# Mutating a minibinder against a GWxTD domain-containing protein

The target is a GWxTD domain-containing protein from Acidobacteriota.

Target sequence: MTALPARIGLSLATAAFAVGLFQAVPATAQEPLADSVYRHWLSQDVAYIIGDDERGAFLALQTDDERKRFAEQFWERRDPTPDTPENEAKAEHFRRIAYANSRFGSTFEGRAPGWMTQQGRIYIQFGPPDELEAHPSGGLSPSGFDNADPYEIWTYRPGARPSSGTVIFVDPGGAGNYRVLKQTMSR

Starting binder sequence: MYKIDYYYKLVNEDGEWRLKVTIEIYDPDSDSPVTIEFEAPPIKSYSDLEYFLEELLEALADKFGDDPVDEFSRVLDRIREDFNEMVER

The predicted pose of the binder on its target:
């Protein structure tokens, strides 16, 4: 009788384990993006850097497992050092968002968070400038630019970065909402 | 009643940071503003920046010892934020 139990135990345990382990998730199992931990990934986290094809592909995903893998692949394609665990492009991107929220944000109710401001957008897209000239009271710049409202002049030098030029931000009426007045940035 | 305008410029040149703060004071009884410029030595660390900003704030408080001190402090805080961010890139 002991030979039969060992033979039965092997066949039964293997079949039961394999069946239980490979039980498929139903094809109708859906995780709506609106209820997902990824609900803001497309519209906030990667809004300024995601391409149109990637946006469409992400919106077609139906589960958070798919969204997780998509986000991982999104950053892998952008990793300047794929042979290390760190992704410096990802880290820099989120550093820029955090900085924009701290520097360009407002605590007034109804004001956009700093990453949504025009200063935040330029900073996230192009990074820190090489020169920053700030006129919180307005007035004449040594460069010759003059404005009665507060303004800032950001300069990106040609060289180690893909874009160079100058951006002038003005805060109309001193309301704390800087807007691009002039931009000579080239891709 | 005086009108005071201030601005600053933060520049990176070959890994060294330079900061210049300019203050223009307009006396309503004068046609010419008074311009005061403070240029820091090359800044290589946050400690260098803090030393310069503390000296600048003391000089401004001695000169203007009333309402402008809070505004100067806010400007100096913005300079600290900009420096920390530009140094960390």
């Amino acid at each position: 009788m002991t030979a039969l139990p060992a033979r039965i135990g092997l066949s039964l345990a293997t079949a039961a384990f394999a069946v239980g382990l490979f039980q498929a998730v139903p094809a109708t199992a859906q995780e709506p993006l609106a209820d997902s931990v990824y609900r803001h990934w497309l519209s906030q986290d990667v809004a300024y850097i995601i391409g149109d094809d990637e946006r469409g592909a992400f919106l077609a995903l139906q589960t958070d497992d798919e969204r997780k893998r998509f986000a991982e692949q999104f950053w892998e394609r952008r990793d300047p050092t794929p042979d290390t665990p760190e992704n410096e492009a990802k880290a820099e991107h989120f550093r820029r968002i955090a900085y924009a929220n701290s520097r360009f944000g407002s605590t007034f109710e109804g004001r956009a968070p700093g990453w949504m401001t025009q200063q935040g957008r330029i900073y996230i897209q192009f990074g820190p400038p090489d020169e920053l000239e700030a006129h919180p009271s307005g007035g004449l710049s040594p460069s010759g630019f003059d404005n009665a409202d507060p303004y800032e002049i950001w300069t990106y030098r040609p060289g180690a970065r893909p874009s160079s030029g100058t951006v002038i931000f003005v805060d109309p009426g001193g309301a704390g909402n800087y807007r691009v007045l002039k931009q000579t940035m080239s891709r | 009643m005086y009108k005071i305008d201030y601005y600053y410029k933060l520049v990176n040149e070959d890994g060294e940071w330079r900061l210049k703060v300019t203050i223009e004071i307009y006396d309503p009884d004068s046609d010419s503003p008074v311009t005061i410029e403070f240029e820091a030595p090359p800044i290589k660390s946050y400690s260098d920046l803090e030393y310069f900003l503390e000296e600048l704030l003391e000089a401004l408080a001695d000169k203007f010892g009333d309402d402008p001190v809070d505004e100067f402090s806010r400007v100096l805080d913005r300079i600290r934020e900009d420096f920390n961010e530009m140094v960390e890139r």

All structures and binding outcomes described here come from computational prediction, and none has been measured.

## p.Asp82His + p.Glu85Arg

Both positions lie in the binder's second helix. Asp82 forms a salt bridge with target Arg103 and touches Leu132. Glu85 pairs with target Arg95, rests against Tyr99 and hydrogen-bonds to Tyr123.

Predicted binding is about the same, so the starting sequence remains the working design. Both salt bridges disappear, but His82 still touches Leu132, and Arg85 lies against target Tyr99, Arg103, Phe104 and Tyr123. Packing may compensate for the lost charge pairs.

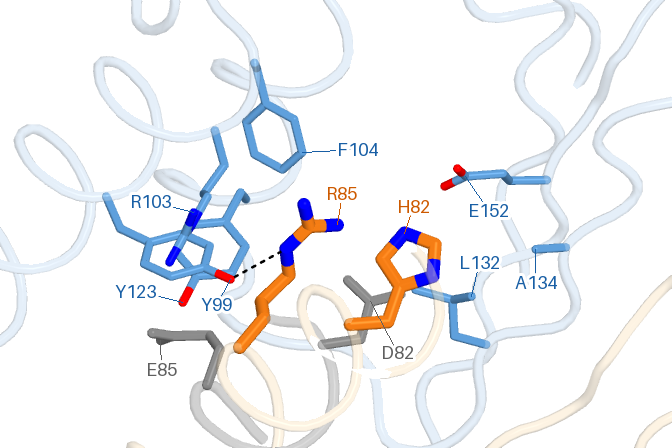
Binder mutations p.Asp82His + p.Glu85Arg near target Tyr99, Arg103, Phe104, Tyr123 and Leu132, with old side chains gray, new ones orange and target residues blue. The close-ups each come from a single predicted structure, whose polar contacts are dashed; the text follows the consensus of the predictions, so the two can differ.

## p.Tyr7His + p.Lys9Ile + p.Arg89Gln

In the binder's first strand, Tyr7 contacts target His135 and Pro142, while Lys9 forms a salt bridge with Glu131 and touches Glu133. At the binder's C-terminus, Arg89 rests on target Pro128.

The combination is expected to hurt and is dropped. His7 loses Pro142, Ile9 loses the salt bridge, and Gln89 adds a hydrogen bond to target Glu92. Removing a positive charge beside two glutamates is a plausible cause, although the three effects cannot be separated.

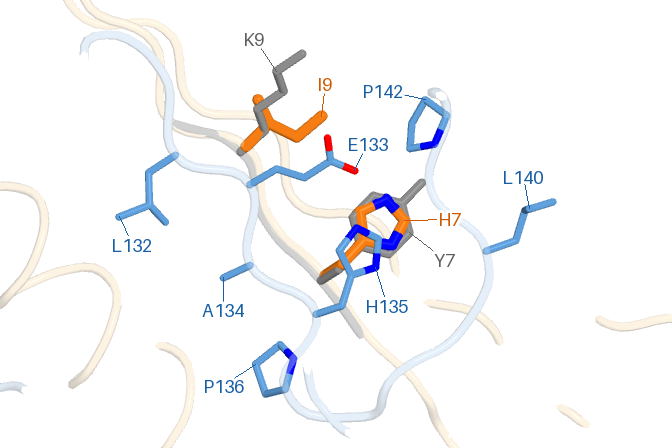
Binder mutations p.Tyr7His + p.Lys9Ile beside target Glu133, His135 and Pro142.

## p.Arg78Trp

Arg78, in the binder's second helix, forms a salt bridge with target Glu152 but also presses against the similarly charged Arg103.

This candidate is predicted to bind about as well as the working design, which stays. Trp78 still contacts Arg103, with neither the salt bridge nor the repulsion. Those two losses may roughly cancel.

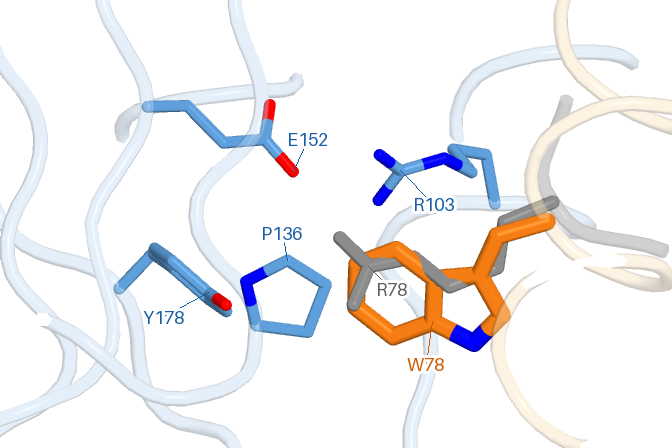
Binder mutation p.Arg78Trp with target Arg103, Pro136, Glu152 and Tyr178.

## p.Val75Ile

Val75 sits in the same binder helix and makes no lasting contact with the target.

The extra methylene is expected to make little difference and is not kept. Ile75 also stays clear of the target. Elsewhere, binder Arg78 reaches target Pro136 and Tyr178, and binder Met86 reaches Leu132, so additional modelled contacts need not bring a benefit.

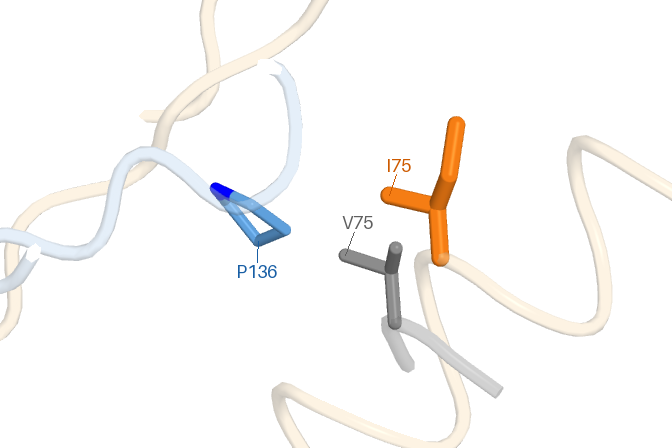
Binder mutation p.Val75Ile with target Pro136.

## p.Asp5Thr + p.Tyr7Arg

Along the binder's first strand, Asp5 touches target Ser137, and Tyr7 lies against His135 and Pro142.

The prediction hardly moves, and the working design stands. Thr5 retains Ser137, while Arg7 keeps only His135. This suggests that the aromatic ring and its contact with Pro142 are dispensable.

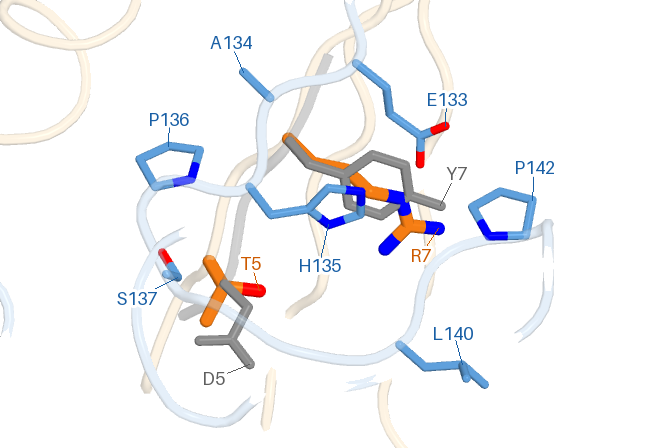
Binder mutations p.Asp5Thr + p.Tyr7Arg near target His135, Ser137 and Pro142.

## p.Asp5Lys + p.Pro42Gly

Binder Asp5 contacts target Ser137. Pro42, in the binder's third strand, has no consistent target partner.

This candidate is predicted to bind better and becomes the working design. Lys5 still touches Ser137, and Gly42 stays off the interface. The backbone of binder Tyr6 now hydrogen-bonds to Ser137, binder Arg78 bonds to target Tyr178, and binder Met86 meets Leu132. Reversing the charge or freeing the backbone from proline might settle the binder more favorably, but neither mutation can be credited alone.

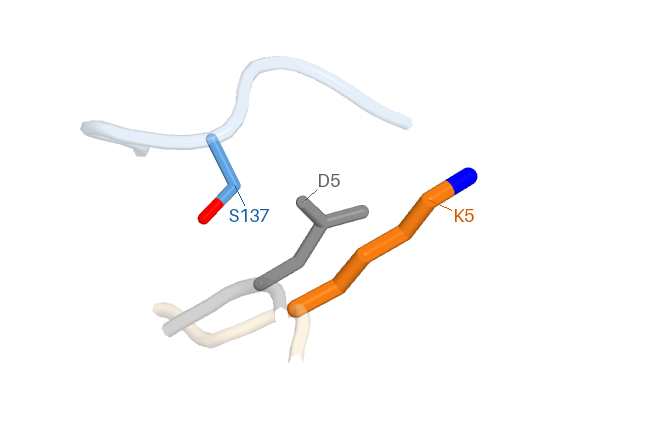
Binder mutation p.Asp5Lys next to target Ser137.

## p.Val11Met

Val11, farther along the binder's first strand, leans on target Glu131.

No real change in binding is predicted, so valine stays. Met11 makes the same contact, and its extra length apparently finds nothing more to hold.

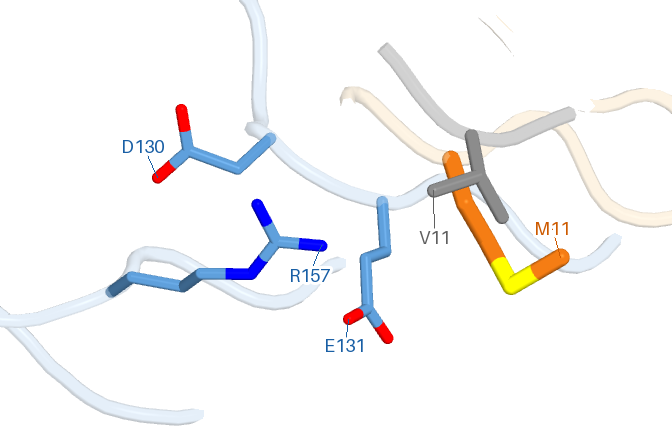
Binder mutation p.Val11Met with target Asp130, Glu131 and Arg157.

## p.Tyr8Met

Binder Tyr8 joins the first strand to target Ala134 through a backbone hydrogen bond, and its ring covers Ala134 and Pro136.

Methionine here is expected to hurt, and tyrosine is retained. The backbone bond survives, but the side-chain packing goes, as does the bond from binder Tyr6 to target Ser137. A broad, rigid ring probably covers this small nonpolar patch better than a flexible chain and steadies the neighboring strand.

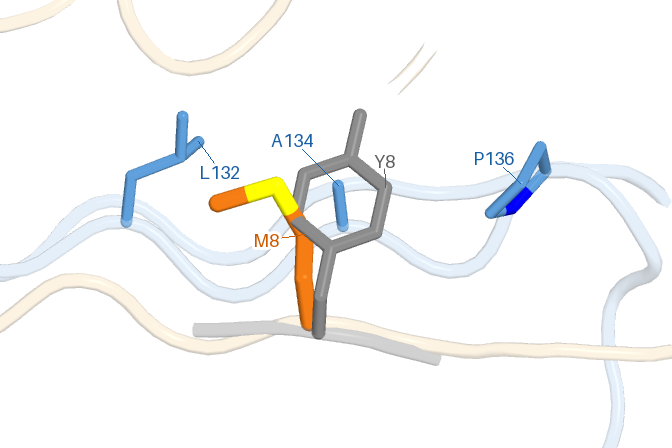
Binder mutation p.Tyr8Met near target Leu132, Ala134 and Pro136.

## p.Tyr7Phe + p.Arg78Leu

Binder Tyr7 contacts target His135 and Pro142. In the working design, binder Arg78 touches target Pro136, pairs with Glu152 and hydrogen-bonds to Tyr178.

The pair is predicted to bind worse and is set aside. Phe7 preserves the tyrosine's contacts, whereas Leu78 loses steady contact with the target. That loss may contribute, but tryptophan at 78 gives up the salt bridge without an evident penalty, so the cause remains uncertain.

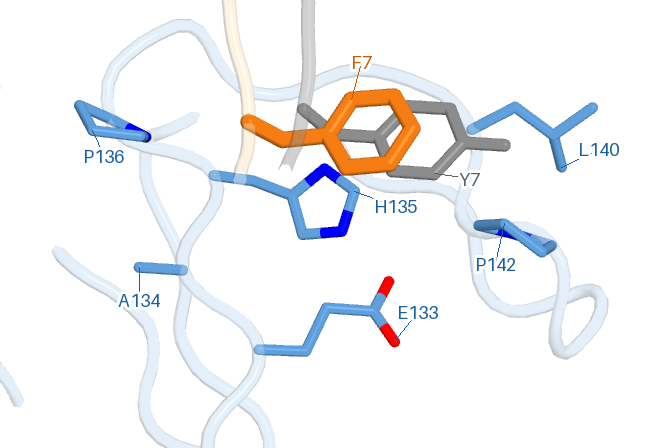
Binder mutation p.Tyr7Phe beside target His135 and Pro142.

## p.Leu10Ile + p.Asp82Asn

Binder Leu10 pairs its backbone with target Leu132. On the helix, binder Asp82 bridges to target Arg103 while sitting near the like charge of Glu152.

These mutations are expected neither to help nor to hurt, and are not adopted. Ile10 keeps the backbone bond, and Asn82 hydrogen-bonds to Arg103, while binder Arg78 loses its bonds to target Glu152 and Tyr178. Between opposite charges, a neutral amide may serve about as well as an acid.

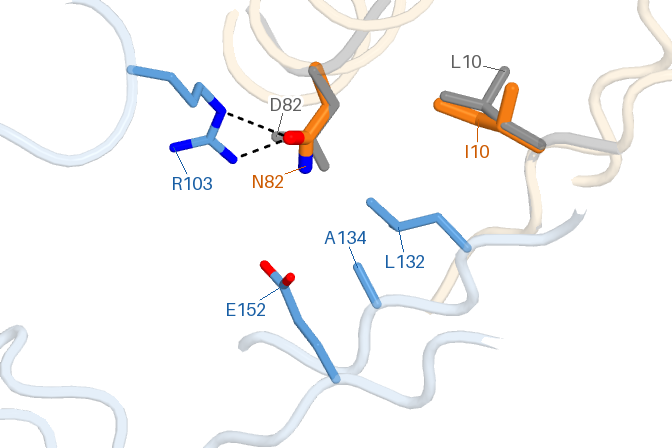
Binder mutations p.Leu10Ile + p.Asp82Asn with target Arg103, Leu132 and Glu152.

## p.Lys9Arg + p.Leu10Val + p.Asp82Tyr

Binder Lys9 lies against target Glu131 and Glu133, forming a salt bridge with the former. Binder Leu10 bonds to the backbone of target Leu132, and binder Asp82 pairs with Arg103.

Predicted binding stays level, leaving the working design as it is. Arg9 preserves the salt bridge and Val10 the backbone bond. Tyr82 exchanges its charge pair for packing on target Leu132 and a backbone hydrogen bond involving Tyr99. The strand seems to accept substitutions that conserve its interactions.

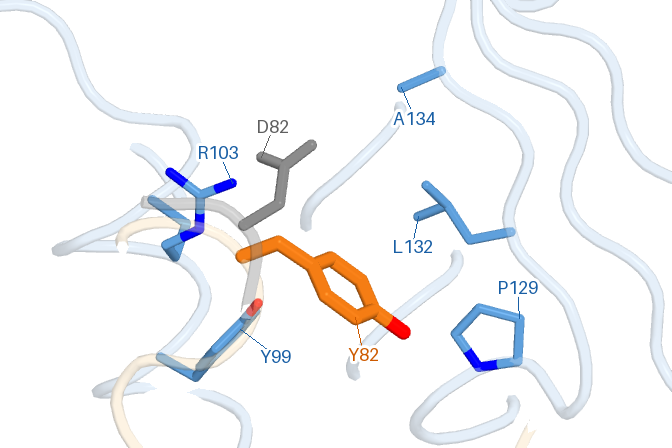
Binder mutation p.Asp82Tyr near target Tyr99, Arg103 and Leu132.

## p.Lys5Arg + p.Arg78Thr + p.Glu85Arg

Binder Lys5 touches target Ser137, and binder Arg78 engages Pro136, Glu152 and Tyr178. Binder Glu85 now rests on target Tyr99, with a hydrogen bond involving the backbone.

The candidate is predicted to bind much as before and is not carried forward. Arg5 keeps Ser137, and Thr78 only grazes target Arg103. Arg85 reaches target Tyr99, Phe104 and Tyr123 and pairs with Glu152, but it also approaches Arg103. Repulsion there may offset the wider packing.

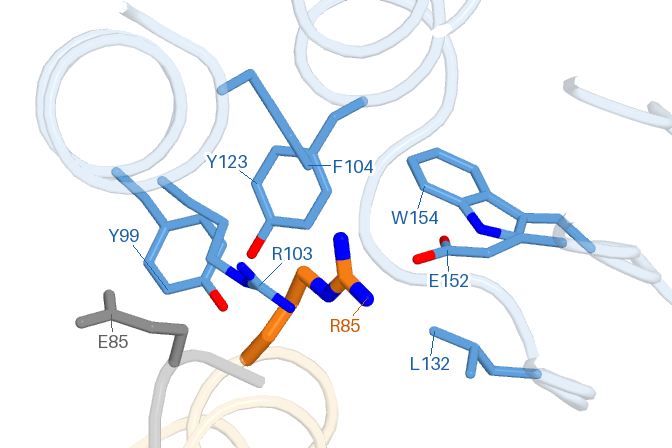
Binder mutation p.Glu85Arg among target Tyr99, Arg103, Phe104, Tyr123 and Glu152.

## p.Tyr7Ala

The ring of binder Tyr7 lies against target His135 and Pro142.

Trimming it to alanine is expected to help, and this candidate becomes the working design. Ala7 contacts His135 and Leu140, and Glu24 on the binder's second strand also meets target Leu140. A small side chain probably lets this target loop approach the binder's sheet. That would fit the absence of a gain in candidates carrying the bulkier histidine, arginine or phenylalanine.

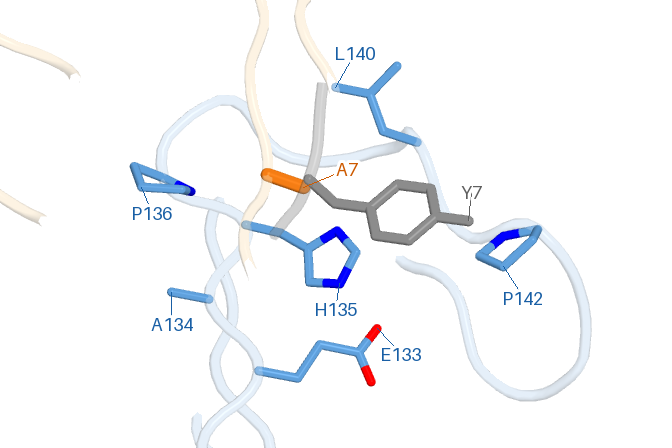
Binder mutation p.Tyr7Ala with target His135, Leu140 and Pro142.

## p.Asp77Glu + p.Arg78Ser + p.Glu85Leu

All three positions belong to the binder's second helix. Asp77 has no steady target contact. Arg78 touches target Pro136 and pairs with Glu152, close to the positive Arg103, while Glu85 packs only against target Tyr99.

Together the mutations are predicted to improve binding, and all three enter the working design. Glu77 remains off the interface, and Ser78 just brushes Pro136. Leu85 nestles among target Tyr99, Phe104, Tyr123, Pro129, Leu132 and Trp154. This largely nonpolar pocket plausibly suits leucine better than charged glutamate or arginine, although relief of repulsion at 78 could also contribute.

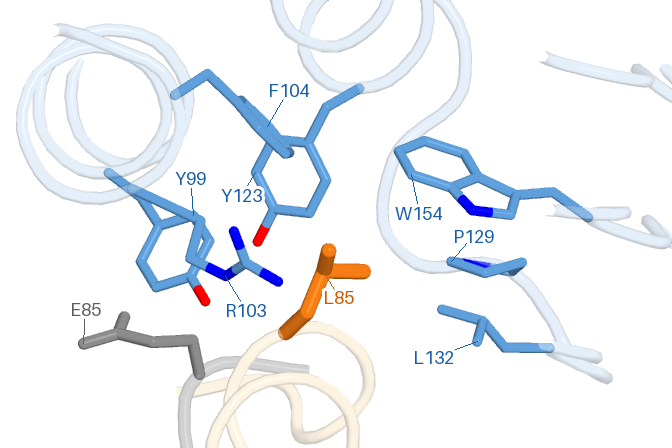
Binder mutation p.Glu85Leu among target Tyr99, Phe104, Tyr123, Pro129, Leu132 and Trp154.

## p.Lys5Arg + p.Arg89Asp

Binder Lys5 contacts target Ser137, and the binder's terminal Arg89 sits near the like charge of target Arg95.

Little effect on binding is expected, and neither mutation is kept. Arg5 adds contact with target Leu140, while Asp89 removes the repulsion and touches Pro128. Both positions may be too peripheral for these changes to matter.

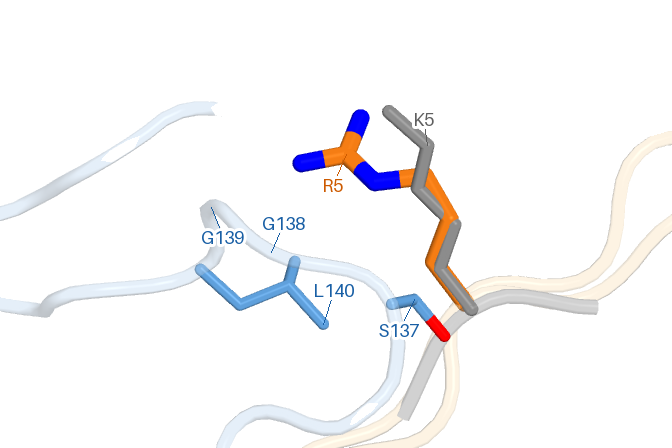
Binder mutation p.Lys5Arg beside target Ser137 and Leu140.

## p.Glu13Lys

Glu13, in the binder's first strand, makes only glancing contact with target Arg157.

Reversing its charge leaves predicted binding essentially unchanged, so glutamate stays. Lys13 is similarly detached, probably interacting too little with Arg157 for its charge to count.

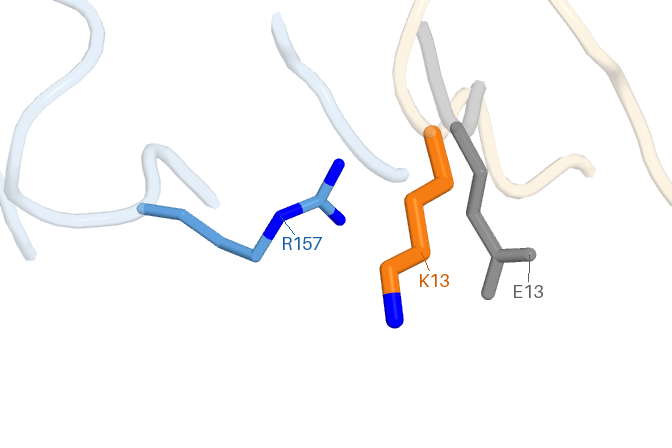
Binder mutation p.Glu13Lys with target Arg157.

## What the predictions favor

The best design overall carries p.Asp5Lys + p.Tyr7Ala + p.Pro42Gly + p.Asp77Glu + p.Arg78Ser + p.Glu85Leu. It is predicted to bind far better than the starting binder, with a confidently modelled interface.

Final binder sequence: MYKIKYAYKLVNEDGEWRLKVTIEIYDPDSDSPVTIEFEAPGIKSYSDLEYFLEELLEALADKFGDDPVDEFSRVLESIREDFNLMVER

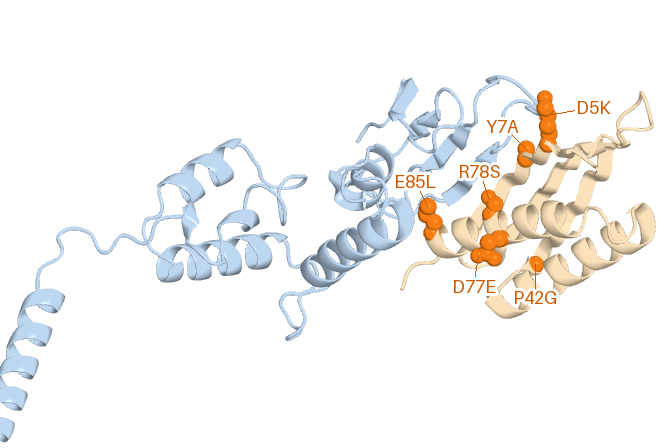
The whole final complex, with the target pale blue, the binder pale orange and side chains that differ from the start as orange spheres.

The predictions favor a binder strand paired along the target's edge, with backbone bonds from binder positions 8, 10 and 12 to target Ala134, Leu132 and Asp130. On that strand, they favor an aromatic ring at 8 over target Ala134 and Pro136, and a small residue at 7 that leaves room for Leu140. A positive side chain at 9 appears to suit target Glu131, while positions 10 and 11 tolerate the similar nonpolar residues tried.

On the binder's helix, the favored arrangement puts leucine at 85 in the pocket around target Tyr99, Phe104, Tyr123 and Trp154, with binder Met86 packed beside it on Pro129 and Leu132. Position 82 accepts varied side chains, and 78 can be small and polar. The support for Leu85, Ser78, Lys5 and Gly42 comes only from combined mutations.

The predictions argue against bulk at binder position 7 and against losing the ring at 8, and more tentatively against charge at 85 or an uncharged residue at 9. Salt bridges in the mixed-charge patch around target Arg103 and Glu152 appear expendable, and close nonpolar packing along the paired strand and in the pocket looks more valuable.